Redesigning a nanobody against a bacterial glutaredoxin

The target is a glutaredoxin from Pseudomonadota, a member of a family of small thiol-disulfide exchange proteins.

Target sequence: MTRKIEVYIKPGCPFCTAAGRLLKSKGAAWTEIDIAAEPDRREEMIERSGGRRTVPQLFIGDEHVGGFDDLDALDQEGALDRMLAGD

Starting nanobody: QVQLQESGGGLVQAGGSLRLSCAASGSTSGINFMGWYRQAPGKQRELVAVIYRRHEIYADSVKGRFTISRDNAKNTVYLQMDSLRPEDTAVYYCNAGGRIYSEEQYWGQGTQVTVSS

Backbone model:
Amino acid sequence: MTRKIEVYIKPGCPFCTAAGRLLKSKGAAWTEIDIAAEPDRREEMIERSGGRRTVPQLFIGDEHVGGFDDLDALDQEGALDRMLAGD
Amino acid sequence: QVQLQESGGGLVQAGGSLRLSCAASGSTSGINFMGWYRQAPGKQRELVAVIYRRHEIYADSVKGRFTISRDNAKNTVYLQMDSLRPEDTAVYYCNAGGRIYSEEQYWGQGTQVTVSS
């Protein structure tokens, strides 16, 4: 089954755009959650991430990946491709 | 510790160009990003552009007009600013650190860029 990818974002967030570019380069699809447009989702992000207050915050399935620097680190290690495959 | 020295700011007419430089000195081995933020009067400081490892990251408002680059031999980052607009008027701050959004970050003193119409 394809795992759902969720990314918490704000408008005009350059690291949010960078995270999207990286996911797109992998052929992944994702759902963006705009915490400026939906303020209640900001508290959701903080709770799900264990206290992270910055965007982006990425989730693959129920697993918290982290921000853009965390996503980039997983990609450099080769782990991101495995996570996206869901096997 | 890391010291950051900016240069290249000034007054320019709209449509013009400026090139900012920021040289890092000190204990630079732990630096993974270098870049620029800006702050206009009455506004919050905002990211302009940053080089993080292999990634060049730009604010939407400057894409296509500003180019960030790095000279690793000199520990220096540059911001080429073309097609300048009055709304680009701000103090531009060099910024460097190890982890994005970490508390351990270094800032320059800032350099004024003023774009007249």
């Amino acid at each position: 089954m394809t795992r759902k990818i969720e990314v918490y974002i704000k408008p005009g967030c350059p690291f949010c755009t960078a995270a999207g570019r990286l996911l797109k380069s992998k052929g992944a699809a994702w759902t963006e959650i705009d915490i400026a447009a939906e303020p209640d989702r900001r508290e959701e992000m903080i709770e799900r991430s264990g206290g992270r207050r910055t965007v982006p915050q990425l989730f693959i399935g129920d697993e918290h990946v982290g921000g853009f620097d965390d996503l980039d680190a997983l990609d450099q290690e080769g782990a991101l491709d495995r996570m996206l495959a869901g096997d | 510790q890391v010291q950051l020295q900016e240069s290249g700011g000034g007054l320019v007419q709209a449509g013009g160009s400026l090139r900012l430089s920021c040289a890092a000195s000190g204990s630079t081995s732990g630096i993974n990003f270098m870049g620029w933020y800006r702050q206009a009067p009455g506004k919050q400081r905002e990211l302009v552009a940053v080089i993080y490892r292999r990634h060049e990251i730009y604010a939407d408002s400057v894409k296509g007009r500003f180019t960030i680059s790095r000279d690793n031999a000199k520990n220096t980052v540059y911001l080429q600013m073309d097609s300048l607009r009055p709304e680009d008027t701000a103090v531009y701050y060099c910024n460097a650190g190890g982890r994005i959004y970490s508390e351990e970050q270094y800032w320059g003193q800032g350099t004024q860029v003023t774009v007249s119409s």

The site on the target combines a hydrophobic patch of P14, F15, A18 and F68 with the acidic D69 and D72 and a loop carrying R52 and T54. Numbering is sequential along each chain, with no antibody scheme. Every structure and outcome here is computed, and none has been measured. Each variant is built on, and compared with, the best design so far, called the incumbent.

The first mutation is I57→Y in CDR2, where isoleucine rests against the target's P14, F15, A18 and F68. The modelled complex seems more loosely bound. No reliable pose emerges, perhaps because the larger ring does not fit.

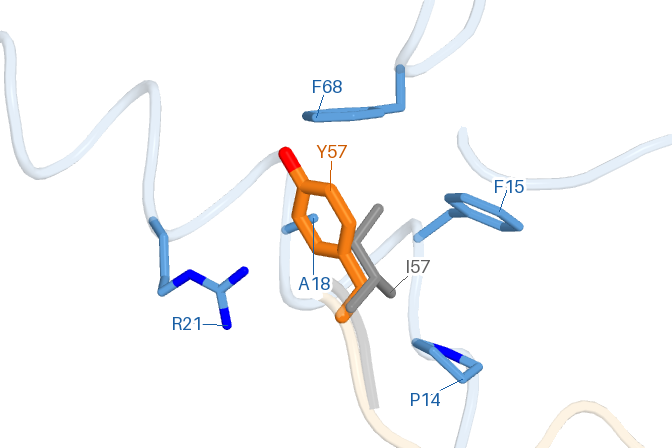
I57→Y laid onto the earlier design's pose near target P14, F15, A18 and F68, with the old side chain gray, the new one orange and target residues blue. The close-ups each come from a single predicted structure, whose polar contacts are dashed; some don't hold up in repeat predictions, and the text doesn't count them.

F33→W enlarges a CDR1 residue that has no steady contact with the target. This binder is predicted to grip better, and becomes the incumbent. Tryptophan reaches the target's F15, and the pose shifts: binder Y52 also meets F15, while V50 gains target P14 and I57 gains target T17. The broader ring probably helps enclose the hydrophobic patch.

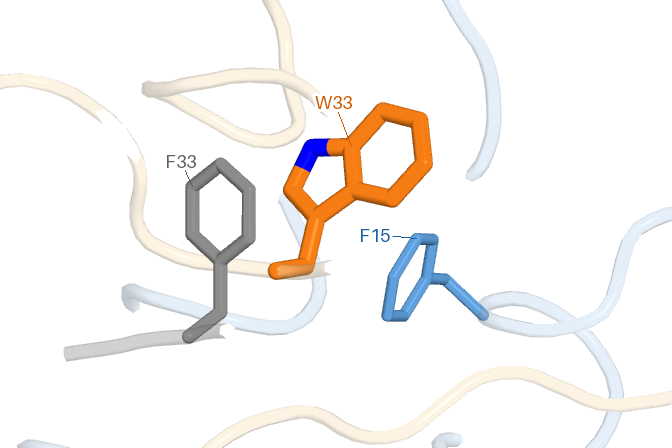
F33→W beside target F15.

R54→P replaces a CDR2 arginine that forms salt bridges with the target's D72 and D75 and leans on Q76. Against the incumbent, it ranks lower for predicted binding. Proline makes no steady contact, and binder R53 loses its own bridge to D72. Lost charge pairing and a constrained backbone could both contribute.

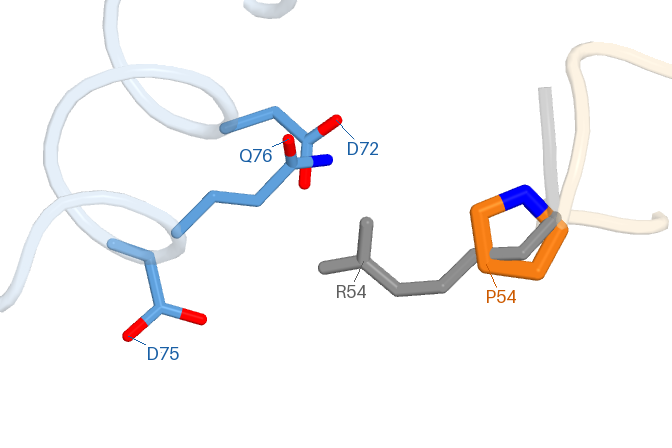
R54→P with target D72, D75 and Q76.

I57→L swaps in an isomer of the side chain now touching the target's P14, T17 and A18. Predicted affinity falls. Leucine keeps P14 and A18 but misses T17. Together with the tyrosine result, this suggests that shape matters here as well as hydrophobicity.

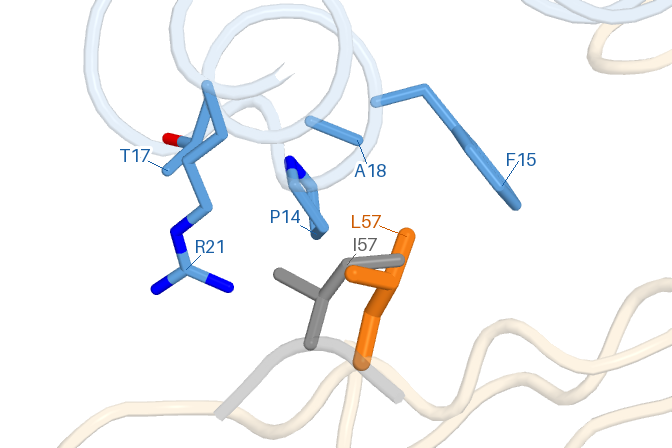
I57→L near target P14, T17 and A18.

I100→M changes the CDR3 residue lying against the target's F15, F68 and D69. The variant shows far better predicted binding and takes over as incumbent. Methionine keeps those partners and adds backbone hydrogen bonds to target T54 and D69, while binder E103 pairs with target R53. A flexible, unbranched side chain may let the loop settle closer.

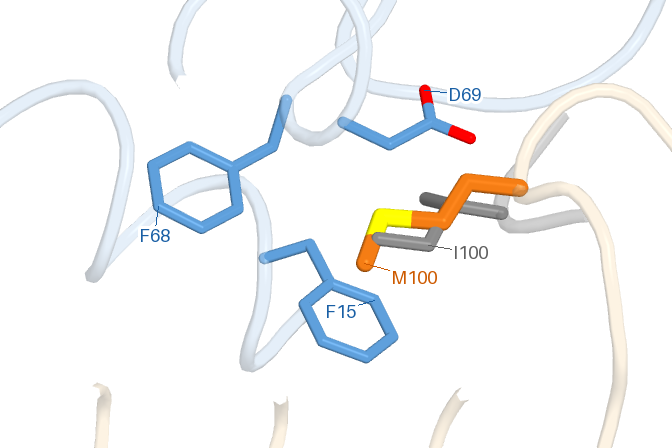
I100→M among target F15, F68 and D69.

R53→K/Y101→R alters two loops. Binder R53 bridges to the target's D72, and Y101 lies against the target's R52. The computed complex seems more tightly bound, so both mutations carry forward. Yet K53 only grazes D72, and R101 sits against the like-charged R52. Binder Y52 regains a contact with target F15, but the contacts do not readily explain the gain, and neither mutation can be credited alone.

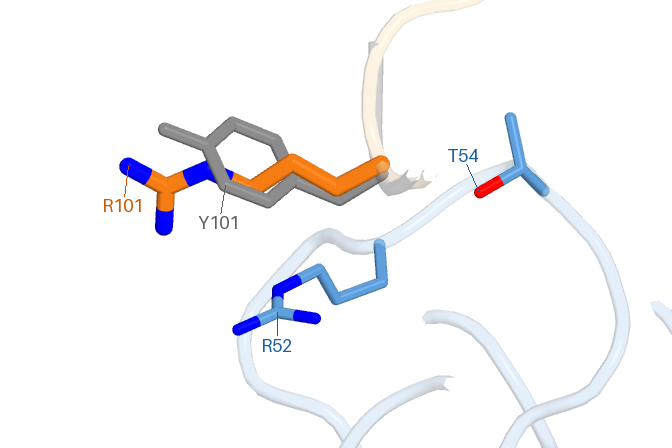
Y101→R with target R52 and T54.

S102→T adds a methyl group to a CDR3 residue that just brushes the target's T54. The modelled grip is worse. Threonine's contact is equally faint, and binder E103 even recovers its salt bridge to target R53, so the cause is unclear.

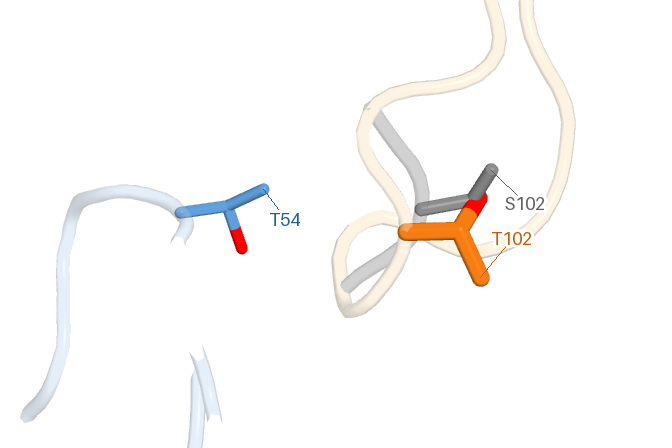
S102→T beside target T54.

M100→K puts a charge on the residue that nestles against the target's F15, F68 and D69 and bonds through its backbone to T54. It ranks far below the incumbent for predicted binding. No dependable pose is found. Although D69 is acidic, burying a charge beside the aromatic rings probably costs too much.

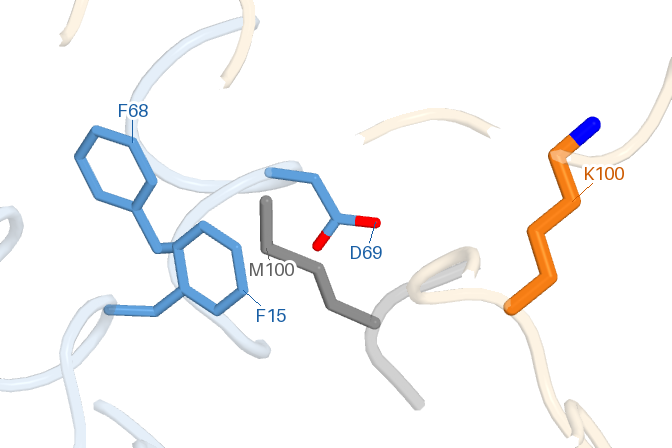
M100→K laid onto the earlier design's pose, with target F15, F68 and D69.

W33→Y/S102→P changes the ring on the target's F15 and the serine near its T54. Predicted affinity drops sharply. Y33 still meets F15, P102 presses on T54, and new polar contacts form with target G12 and D69, but binder V50 loses F15 and binder H55 no longer packs against target D72. The smaller ring, the stiffer loop or both may disturb the fit.

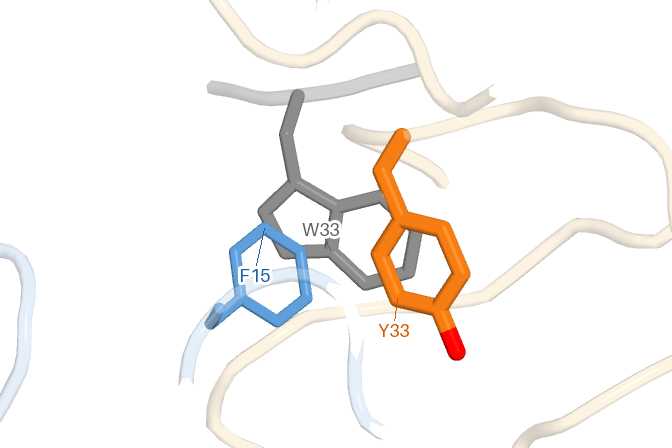
W33→Y beside target F15.

K53→T/R54→F removes neighboring positive charges from CDR2. K53 hardly reaches the target's D72, whereas R54 pairs with it and touches Q76. The variant shows far poorer predicted binding, and its pose is uncertain. As with proline at 54, losing charge opposite an acidic surface is a plausible cause, though the two mutations cannot be separated.

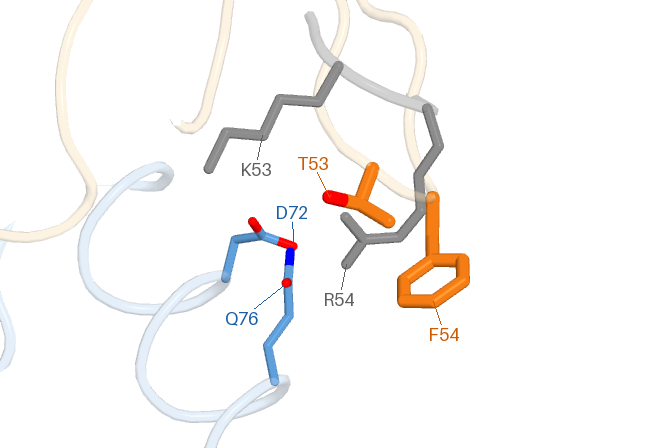
K53→T/R54→F with target D72 and Q76.

Y58→E changes a CDR2 residue with no lasting target contact. The modelled complex seems more loosely bound. E58 makes a backbone hydrogen bond to the target's R21, while binder E56 loses its equivalent. That exchange does not obviously account for the decline.

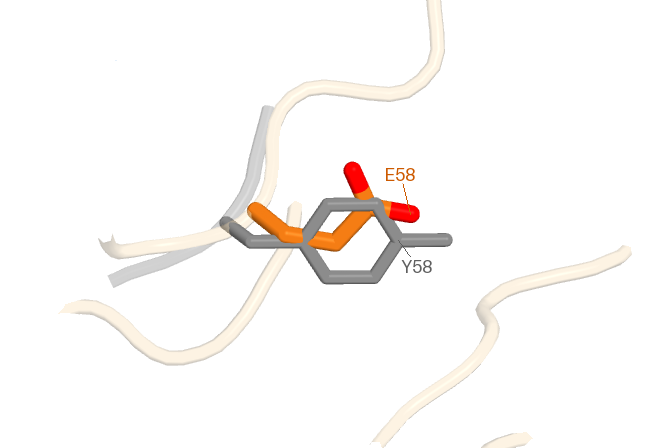
Y58→E, with no target residue close enough to draw.

R101→S shortens the side chain lying against the target's R52. This binder is predicted to grip about the same, and the incumbent stays. Serine still touches R52, without the like charge. Arginine therefore seems dispensable here, perhaps because its packing and repulsion offset each other.

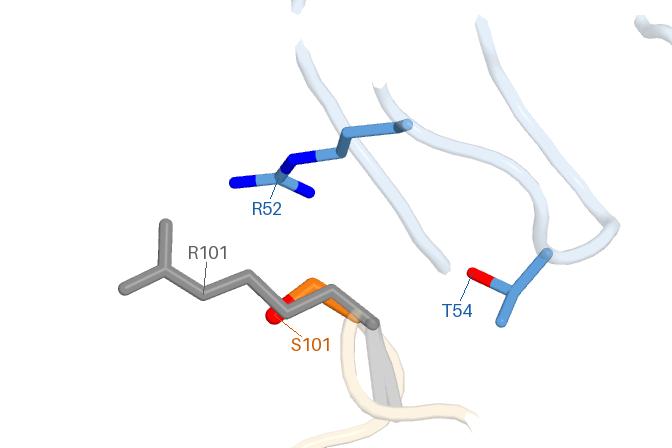
R101→S with target R52 and T54.

V50→I adds a carbon to a CDR2 residue seated on the target's P14 and F15. Compared with the incumbent, it ranks far lower for predicted binding. Isoleucine touches the same residues, so no missing contact explains it. The space may simply be too tight for anything larger than valine.

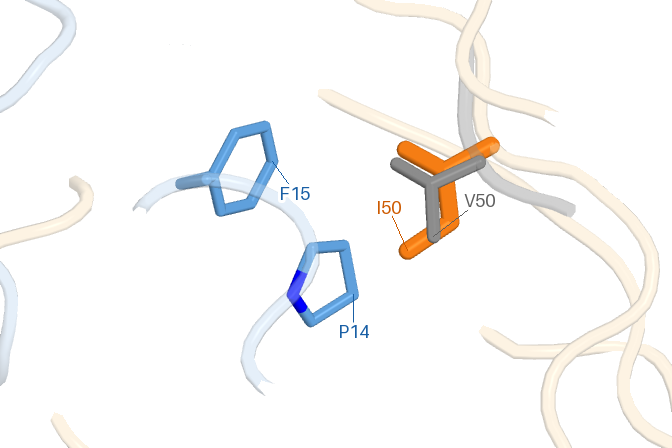
V50→I against target P14 and F15.

H55→L/M100→L replaces a histidine that touches the target's F68 and hydrogen bonds to D72, along with the methionine on F15, F68 and D69. Predicted affinity is greatly diminished. L100 keeps methionine's contacts, but L55 retains only F68, and binder R54 lets go of target D72 and Q76. The lost polar contacts are a likely cause, though leucine's shape at 100 may also matter.

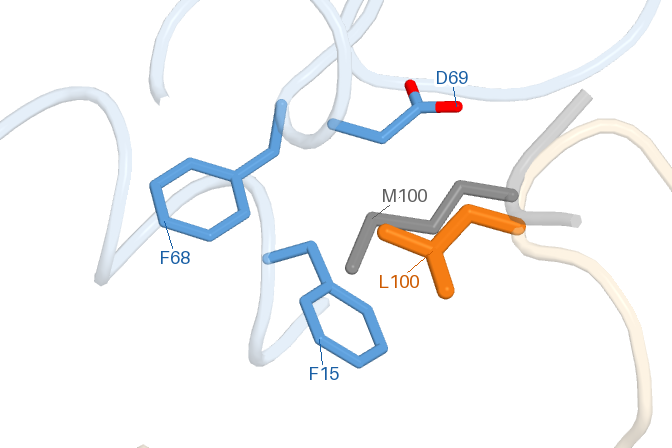
M100→L among target F15, F68 and D69.

R101→G/S102→G strips the side chains next to the target's R52 and T54. The variant shows much poorer predicted binding. G101 makes a backbone hydrogen bond to T54 while binder M100 loses its own, and binder R99 pairs with target D69 and D70. Since serine is tolerated at 101, the trouble may be excess loop flexibility or the change at 102.

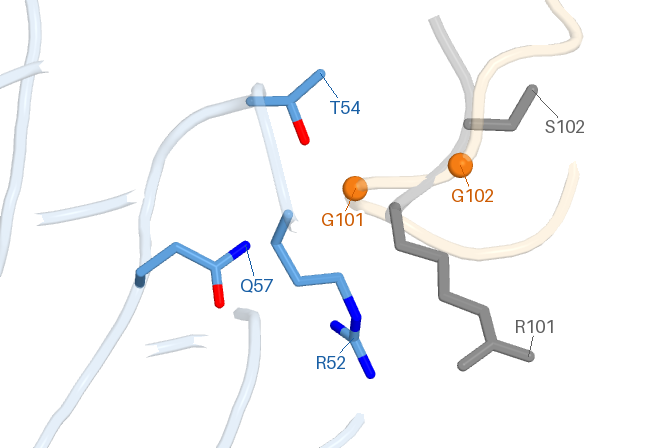
R101→G/S102→G near target R52, T54 and Q57.

Y52→F/R101→P removes the hydroxyl from a tyrosine touching the target's F15, F68 and D69, and replaces the arginine beside target R52. The computed complex seems far more loosely bound. F52 keeps only F68, P101 lies on target T54, V55 and P56, and binder M100 again loses its bond to T54. Either mutation could be responsible.

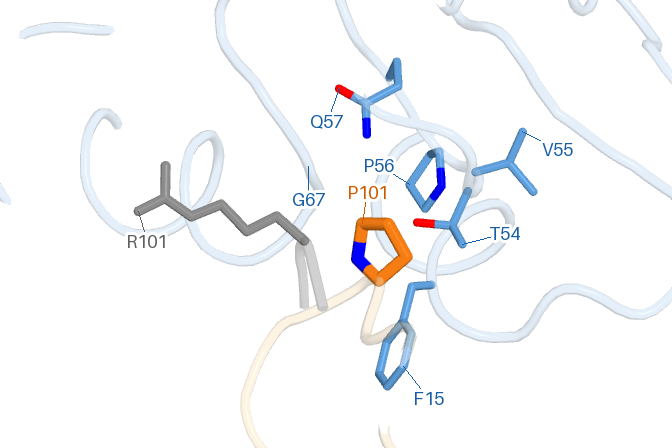
R101→P with the old binder laid onto the new pose, near target T54, V55 and P56.

M34→R changes a CDR1 residue without a steady target contact. The predicted grip is far worse, and no trustworthy pose results. This position usually points into a nanobody's core, where a charge could disrupt the fold and displace the neighboring W33.

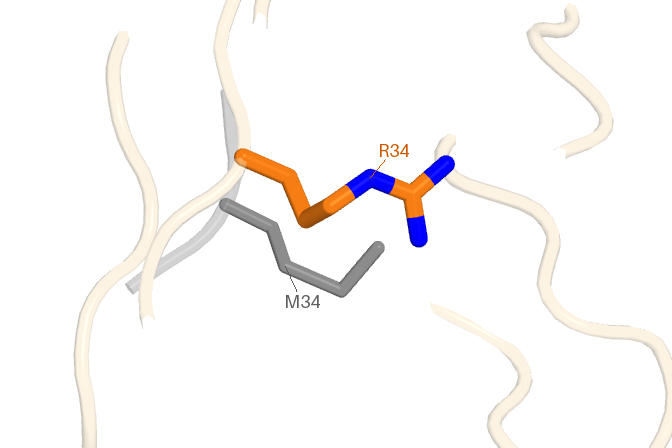
M34→R, with no target residue near enough to draw.

The best design carries F33→W/R53→K/I100→M/Y101→R. It ranks far above the start for predicted binding, and its interface is modelled with confidence.

Final sequence: QVQLQESGGGLVQAGGSLRLSCAASGSTSGINWMGWYRQAPGKQRELVAVIYKRHEIYADSVKGRFTISRDNAKNTVYLQMDSLRPEDTAVYYCNAGGRMRSEEQYWGQGTQVTVSS

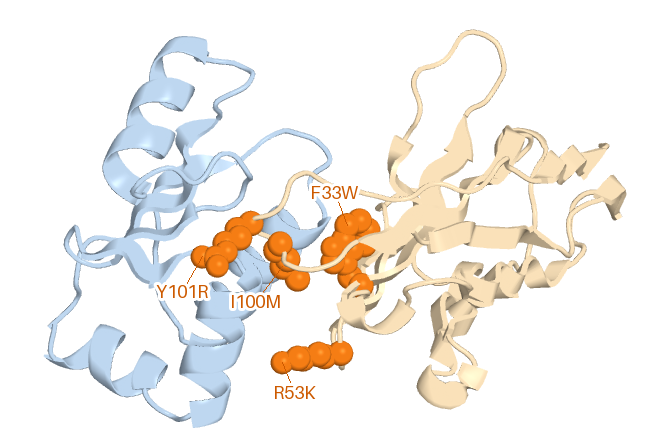
The final complex, with the target pale blue, the binder pale orange and side chains that differ from the start as orange spheres.

The predictions favor closely fitted, uncharged side chains over the target's P14, F15 and F68. On the binder, that means tryptophan at 33, valine at 50, isoleucine at 57 and methionine at 100, with Y52 lying across F15, F68 and D69. Even conservative swaps at 50 and 57 fare worse.

Along the acidic edge, they favor a positive R54 and a hydrogen-bonding H55 facing the target's D72, plus a CDR3 backbone that holds the bond from binder M100 to target T54. Binder position 101 accepts arginine or serine. They argue against charge at 34 or 100, proline at 54, replacing S102 or Y58 with the residues tried, and the combinations that put glycine or proline into CDR3.